# Reading a binder interface: FlgN

The target is the FlgN protein from Bacteroidota.

Target sequence: MTKTLYDTGLETELQELYIQVTHWLQDISFLESETLFFRKGIDSYLPEATPPTDKSRFLLMINGQEKQLEALKIKISEFLTLIEPYISDLKKEMNFRLLEQYNNLQTELQELFADVRSTKKELFRYTKSTLSPANAIL

Starting minibinder: NEYLLKFLSMFFRQGLDQIRRAQDDGDDDDDDELIDILADLYERAIVAIEYGDLEALSELLDLIEEAWDRADDLGLDSAVVARFN

Structure prediction before any mutation:
């Protein structure tokens, strides 16, 4: 009986979902190394001649991102543990709440990528503006 | 501003290292043109910093920012592209 495409599609979708979530842990590792690099750069190369409010602003952004990355890493790891029995036991049906959790985690990760990239661009623009006296006139 | 120049040099060396590690996987496709442009710009910027050519550096920083904006316009939400920026 092959008319139930739903069952075959659900198994394939669940396996693809699991693989995607494991790749999110690699994405977290990448973002963690990026924020660590930003912190090292700020601590080592933004000297006390940089206005204290600018340095504090960058550090606050990075502090928040590091906390969000750690929290999201835990959520992703817990989600992997939660869905693993559904991979090994095809009689367990994936439910709407699992798909909702997946979508929420995906959104959180996408927002973290955007935030970290924005910090990188702000640091770059700050450095560029400071090195170009013509651009310092506002 | 010797410290800010050292920051930029470190920044671009990290980017080059990320690109080179990704290229070690081999068969990267036509997407490599933008990545190759970024690697070339990073290398040139590092050299400009080492020789104190601030005029060349200023132009290279503008080109790097344009390349990043082009990457954004291409809808590069994947972690692979983010790793090259």
């Amino acid at each position: 009986m092959t008319k139930t495409l739903y069952d075959t599609g659900l198994e394939t979708e669940l396996q693809e979902l699991y693989i995607q979530v494991t790749h999110w842990l690699q994405d977290i590792s990448f973002l963690e190394s990026e924020t660590l690099f930003f912190r090292k750069g700020i601590d080592s190369y933004l000297p006390e001649a940089t206005p204290p409010t600018d340095k504090s602003r960058f550090l606050l952004m990075i502090n928040g991102q590091e906390k969000q990355l750690e929290a999201l890493k835990i959520k992703i790891s817990e989600f992997l543990t939660l869905i693993e029995p559904y991979i090994s036991d095809l009689k367990k049906e994936m439910n709407f709440r699992l798909l909702e959790q997946y979508n929420n985690l995906q959104t959180e990760l996408q927002e973290l990528f955007a935030d970290v990239r924005s910090t990188k661009k702000e640091l770059f623009r700050y450095t560029k503006s400071t090195l170009s006296p013509a651009n310092a006139i506002l | 501003n010797e410290y800010l120049l050292k920051f930029l040099s470190m920044f671009f060396r990290q980017g080059l290292d990320q690109i080179r590690r990704a290229q070690d996987d081999g068969d990267d496709d036509d997407d490599d043109e933008l990545i190759d442009i970024l690697a070339d710009l990073y290398e040139r910027a590092i050299v400009a910093i080492e020789y104190g050519d601030l005029e060349a550096l200023s132009e290279l920083l503008d080109l790097i920012e344009e390349a990043w904006d082009r990457a954004d316009d291409l809808g590069l939400d994947s972690a692979v592209v983010a790793r090259f920026n």

All structures and outcomes here come from computed predictions, and no affinity has been measured.

## 1. L61M+I64K

The parent, meaning the best design so far, is initially the starting minibinder. In its helix 3, L61 and I64 lie against target F124, and L61 also meets K128. Once L61M+I64K is in the sequence, predicted affinity is lower.

The new residues keep those partners, but binder E65 loses its salt bridge to target K128, and binder W68 leaves F124. A charge beside this aromatic ring may be unwelcome, though neither swap is tested alone.

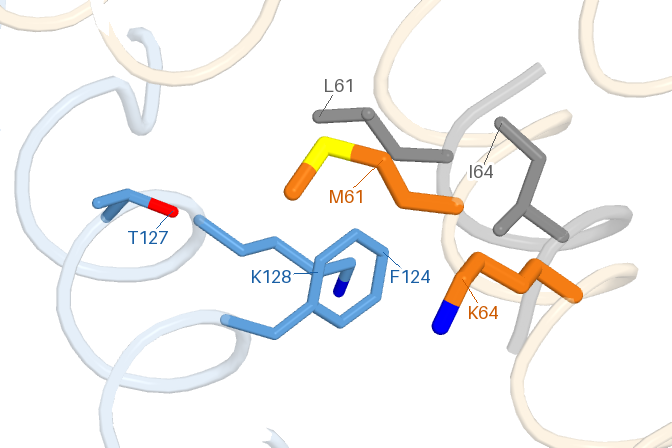
L61M+I64K near target F124, T127 and K128, with old side chains gray, new ones orange and target residues blue. Each close-up shows one of several predicted models, with close polar atoms joined by dashes; the discussion ignores those that don't recur across predictions.

## 2. N85D

The binder's C-terminal N85 makes a backbone hydrogen bond to target K120. The N85D variant is predicted to be comparable to the parent, which stays.

D85 has no lasting target contact, suggesting that this bond contributes little.

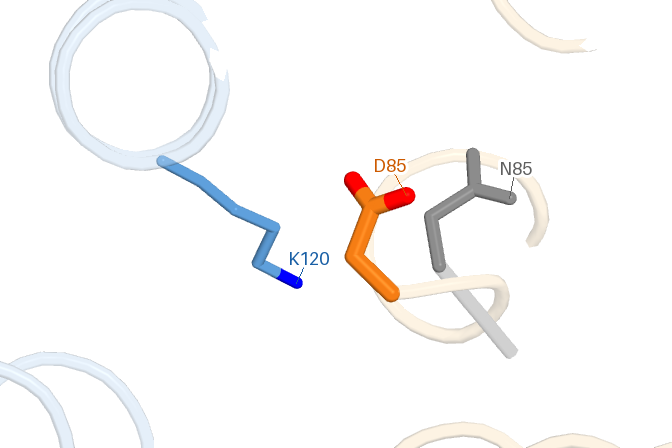
N85D with target K120.

## 3. L8K

L8, in binder helix 1, rests against target T127. For predicted binding, L8K is highly detrimental.

No reliable complex emerges, so there are no new contacts to read. Lysine probably puts a charge where the helix needs a nonpolar surface.

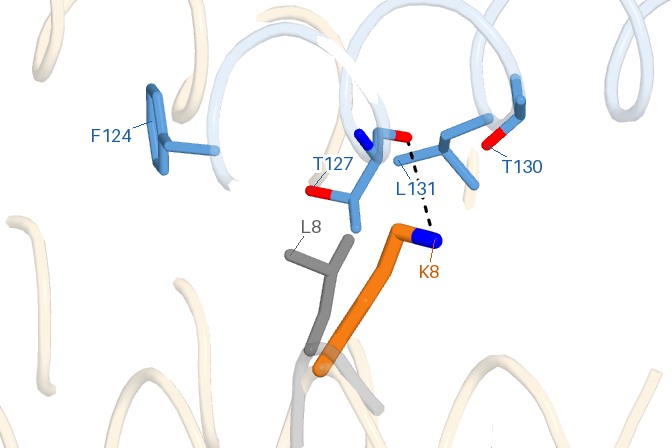
L8K with target F124, T127, T130 and L131.

## 4. L8F+F11D

Binder L8 touches target T127, while F11, a turn along, sits among target F37, K120 and F124. With L8F+F11D installed, the binder is expected to be far inferior.

Its placement becomes uncertain. Added bulk at 8 could crowd the interface, and a short acid at 11 gives up aromatic packing; either might be responsible.

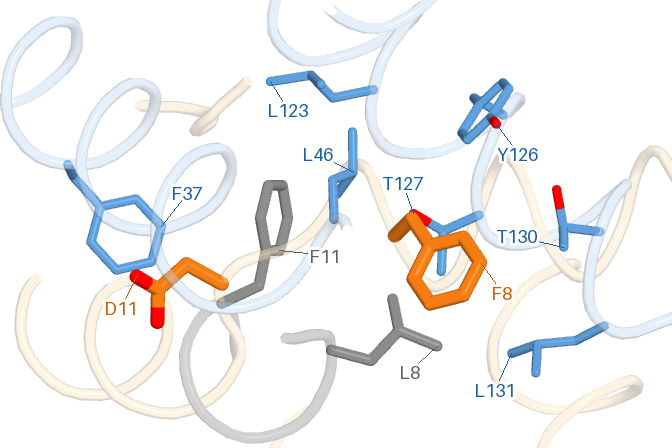
L8F+F11D laid onto the parent's pose, with target residues including F37, L123 and T127.

## 5. F12Y

F12 in binder helix 1 contacts target F124. Once F12Y is in place, modelled affinity is much lower.

The variant has no dependable pose. Tyrosine adds only a hydroxyl, so this site may lack room or a hydrogen-bonding partner for it.

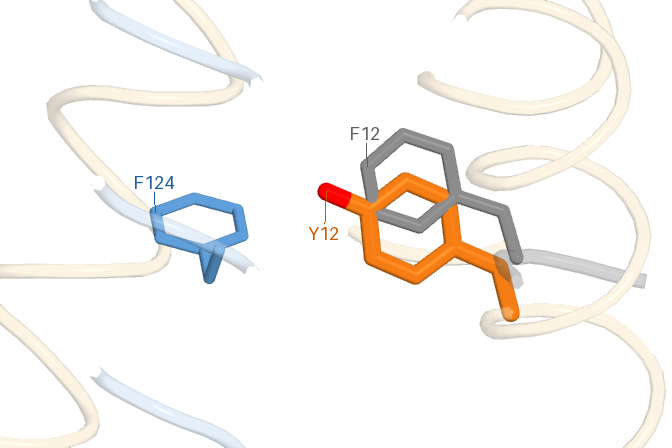
F12Y with target F124.

## 6. I64F

Binder I64 meets target F124 from helix 3. The I64F variant is a weaker predicted binder than the parent.

F64 still touches F124, while binder F7 gains target L123 and binder L4 loses T127. The larger ring may nudge helix 1 out of its preferred position.

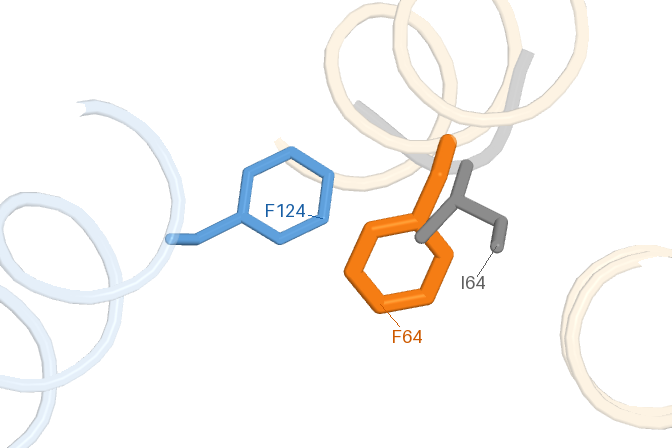
I64F with target F124.

## 7. L5I+F7I

In binder helix 1, L5 touches target L131, and F7 lies over target G41 and Y45. For binding, L5I+F7I is predicted to be detrimental.

Both isoleucines keep these partners, but binder L4 loses target L131 and binder Q18 loses its hydrogen bond to target E34. Beta-branched side chains may fit this helix less well, and isoleucine covers less than phenylalanine.

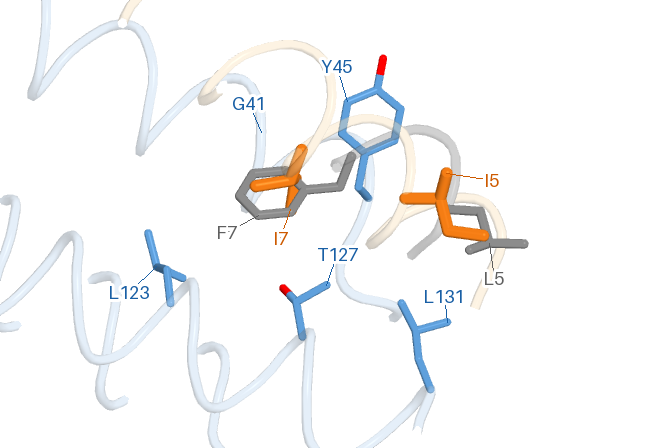
L5I+F7I with target residues including G41, Y45 and L131.

## 8. L4I

Near the start of helix 1, binder L4 nestles against target T127, T130 and L131. With L4I installed, the binder is predicted to be about equivalent, and the parent stays.

I4 retains these contacts, and binder F7 gains target L123. This site apparently accepts either aliphatic shape.

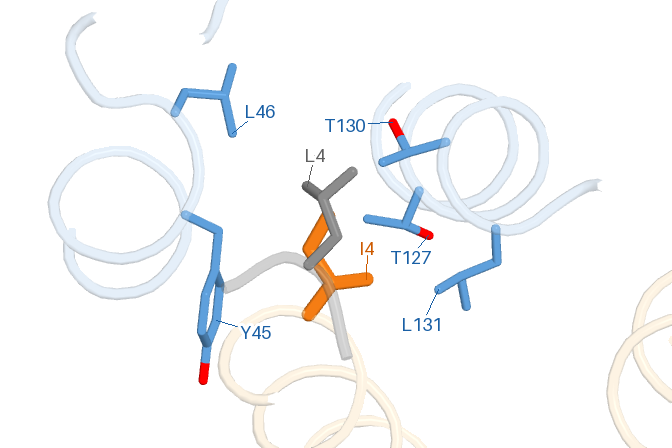
L4I with target residues including T127, T130 and L131.

## 9. E65H

E65 in binder helix 3 touches target F124 and forms salt bridges with R125 and K128. Once E65H is introduced, computed affinity is much lower.

H65 merely rests against R125, and binder L4 loses target T127. A new bridge from binder D69 to target K121 does not compensate. Mostly neutral histidine is probably a poor substitute for an acid facing this basic patch.

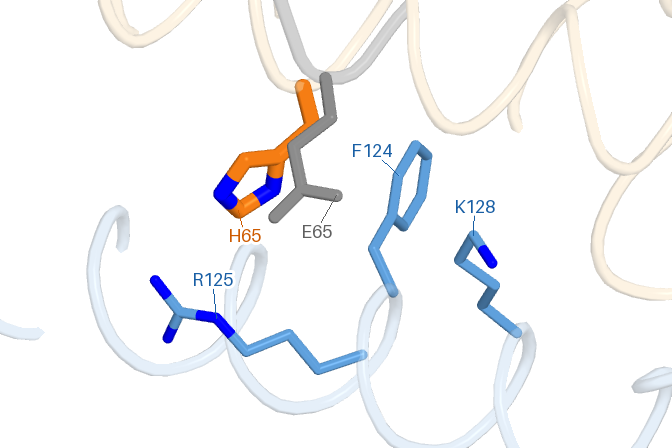
E65H with target F124, R125 and K128.

## 10. F11R+V81G

Binder F11 contacts target F37, K120 and F124, while V81, in the binder's C-terminal tail, has no stable partner. The F11R+V81G variant is a far stronger predicted binder and becomes the parent.

R11 lies along target F38, K120 and F124 and hydrogen-bonds to the K120 backbone; G81 only grazes R117. Binder F7 gains target F38 and L123, and binder D69 bridges to K121, although Q18 loses its bond to target E34. Arginine plausibly combines packing against rings with a polar anchor, but this pair cannot apportion the credit.

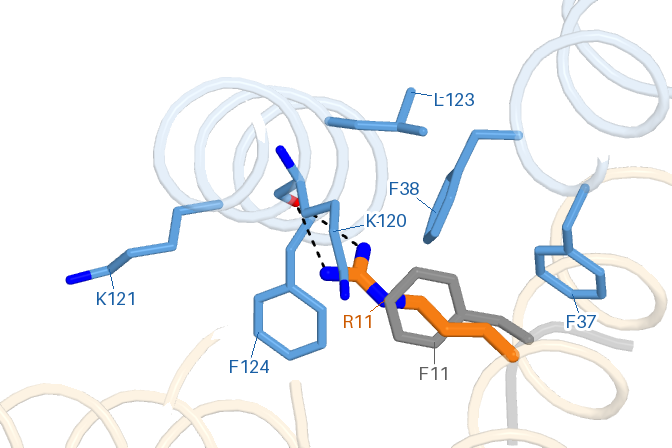
F11R with target residues including F37, F38, K120 and F124.

## 11. M10Y+S78W

M10 in binder helix 1 touches target F37 and Y45, and S78 in the tail brushes Q110, F113, A114 and R117 of the target. For predicted binding, M10Y+S78W is severely detrimental.

No trustworthy pose results. Both swaps add rigid bulk, and either could obstruct docking.

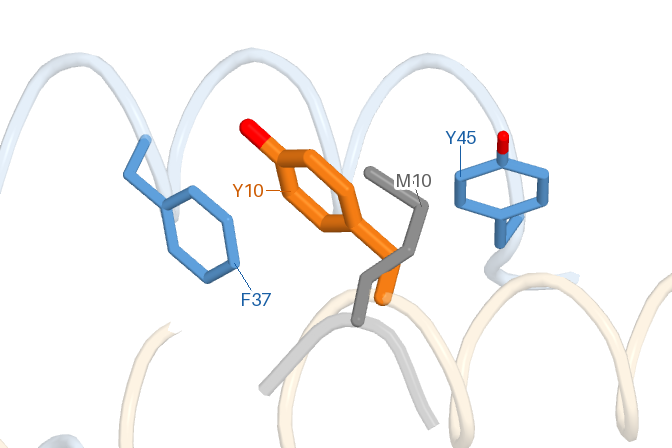
M10Y laid onto the parent's pose, with target F37 and Y45.

## 12. R11F+D62Y

Binder R11 anchors to the target's K120 backbone, and D62 in helix 3 pairs with target K128. With R11F+D62Y installed, the binder is expected to be inferior.

F11 contacts target F37, F38 and K120 without the hydrogen bond, and Y62 finds no steady partner. Either lost polar interaction could matter.

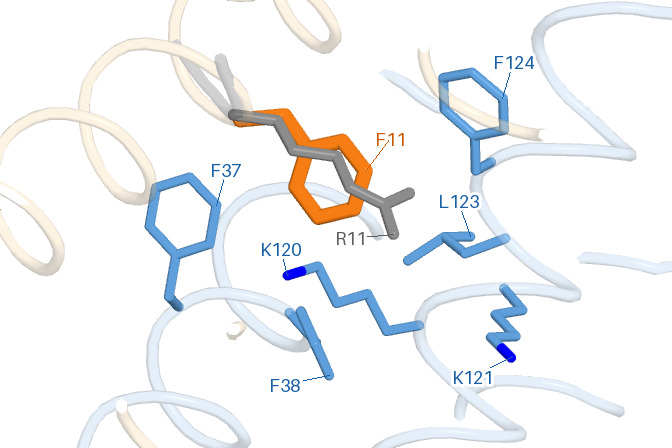
R11F with target residues including F37, F38, K120 and F124.

## 13. R11F

Here only binder R11 changes, the residue that meets target F38, F124 and K120. Once R11F is in the sequence, predicted affinity is lower.

Phenylalanine again cannot bond to the K120 backbone. Binder A82 also loses its hydrogen bond to K120, and binder F7 leaves target F38. With G81 retained, this comparison shows that the predictions prefer arginine itself, probably for its hydrogen bonding.

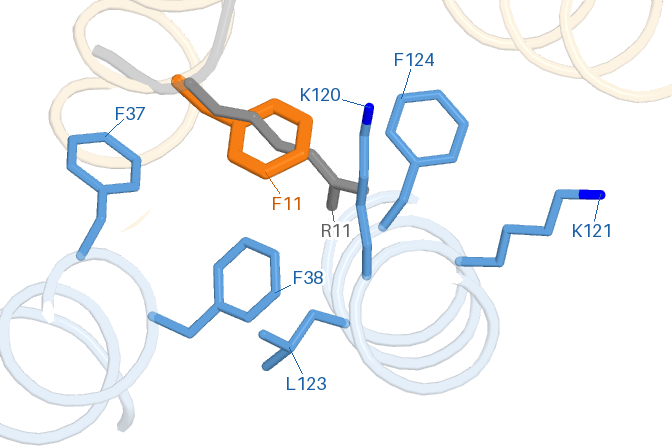
R11F with target residues including F38, K120, L123 and F124.

## 14. R83G

R83 in the binder's tail forms a salt bridge with target D27 and leans on F30. The R83G variant is a stronger predicted binder and becomes the parent.

G83 has no persistent contact. The tail's backbone bond to target K120 passes from A82 to F84, binder F7 reaches target I42, and binder Q18 regains E34. Releasing the tail may let helix 1 seat better, outweighing the lost bridge.

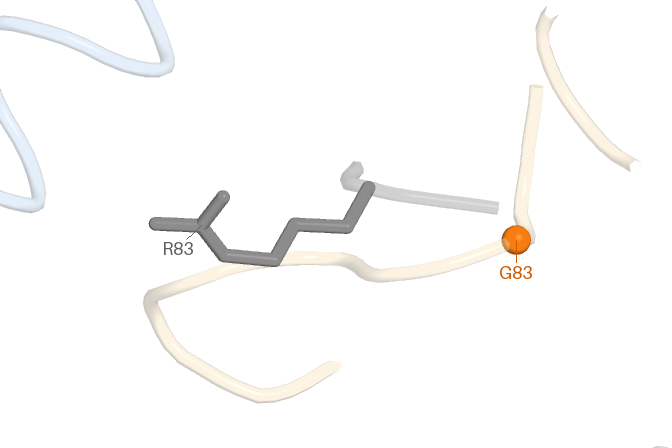
R83G with the old binder laid onto the new pose and no target residue near enough to draw.

## 15. Y3M+R11K

Binder Y3 touches target Y45, while R11 now meets target F37, F38, F124 and the K120 backbone. For binding, Y3M+R11K is predicted to be strongly detrimental.

The complex cannot be placed reliably. Lysine keeps the charge but lacks arginine's flat guanidinium group; losing the ring at 3 could also be the cause.

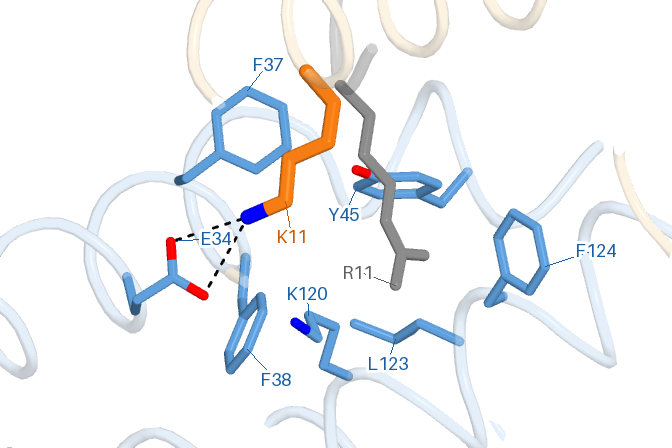
R11K with target residues including F37, F38, K120 and F124.

## 16. D72H+S78R

D72 in binder helix 3 bridges to target R117 and K121, and S78 in the tail skims F113. With D72H+S78R installed, the modelled binder is inferior.

The pose shifts. H72 hydrogen-bonds to target R117, and R78 reaches D27, F30 and F113. Binder R11 trades its backbone anchor for a bridge to target E34, near the like charge of K120, while binder F7 loses target I42 and L46. The new contacts seem to come at the expense of helix 1.

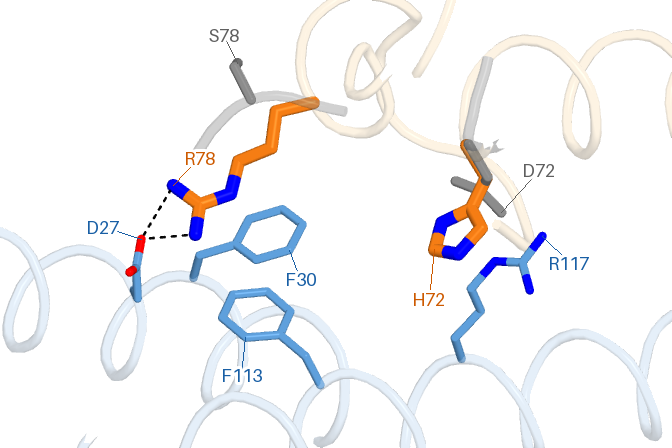
D72H+S78R with target D27, F30, F113 and R117, the old binder laid onto the new pose.

## 17. Q14R

Q14 in binder helix 1 lies against target F37. Once Q14R is in place, predicted affinity is essentially unchanged, so the parent stays.

R14 keeps F37 and adds hydrogen bonding to target S33 and a bridge to E34. Binder F7 and N85 lose target I42 and F38, respectively, which may offset the gains.

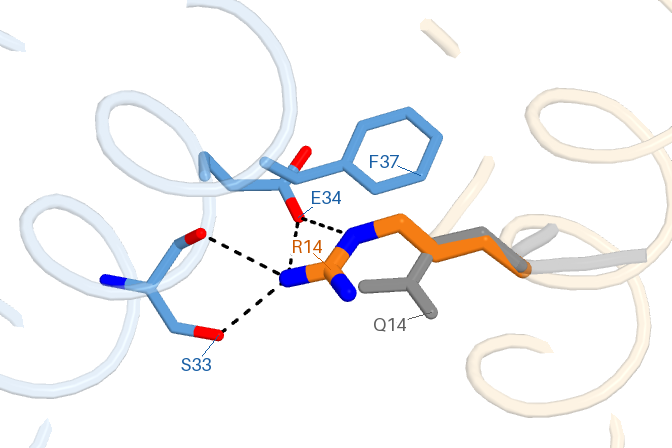
Q14R with target S33, E34 and F37.

## 18. A82G+N85V

In the binder's tail, A82 now lacks a steady partner and N85 touches target F38. The A82G+N85V variant is a far weaker predicted binder than the parent.

The G82 backbone bonds to target K120, and V85 lies against R117, K120 and K121. Binder R11 again exchanges its anchor for target E34, close to K120's positive charge, and binder F7 loses target I42 and L46. The rearranged tail may be displacing R11.

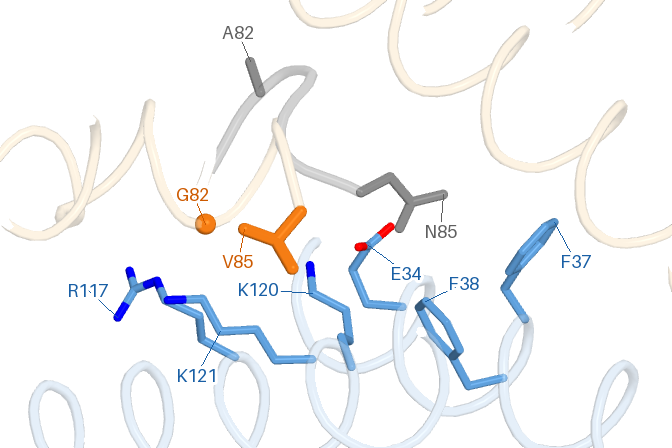
A82G+N85V with target residues including F38, R117, K120 and K121.

## What FlgN wants from a binder

The best design is variant 14, carrying F11R+V81G+R83G. It has a confidently modelled interface and is predicted to bind far better than the start.

Final sequence: NEYLLKFLSMRFRQGLDQIRRAQDDGDDDDDDELIDILADLYERAIVAIEYGDLEALSELLDLIEEAWDRADDLGLDSAVGAGFN

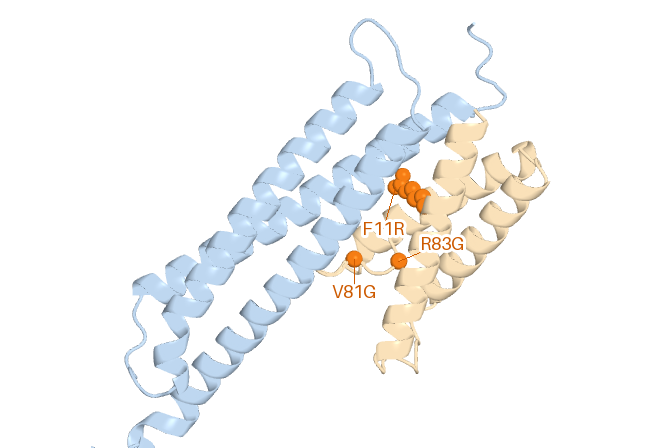
The final complex, with the target pale blue, the binder pale orange and side chains that differ from the start as orange spheres.

The predictions favor a largely nonpolar face on binder helix 1. Position 4 takes leucine or isoleucine near target L131, F7 spreads over the patch from target F38 to L46, and L8 and F12 meet target F124. At 11 they favor arginine, lying among the target's aromatic rings and bonded to its K120 backbone.

On helix 3, they favor keeping L61, I64 and W68 around target F124, with acids facing the target's basic residues. E65 has the most direct support, while D62, D69 and D72 also form bridges. In the tail, glycine is preferred to arginine at 83.

The predictions argue against lysine at 8, tyrosine at 12, phenylalanine at 64 and histidine at 65. They also discourage pursuing extra tail contacts when these coincide with R11 losing its anchor and F7 losing part of its patch.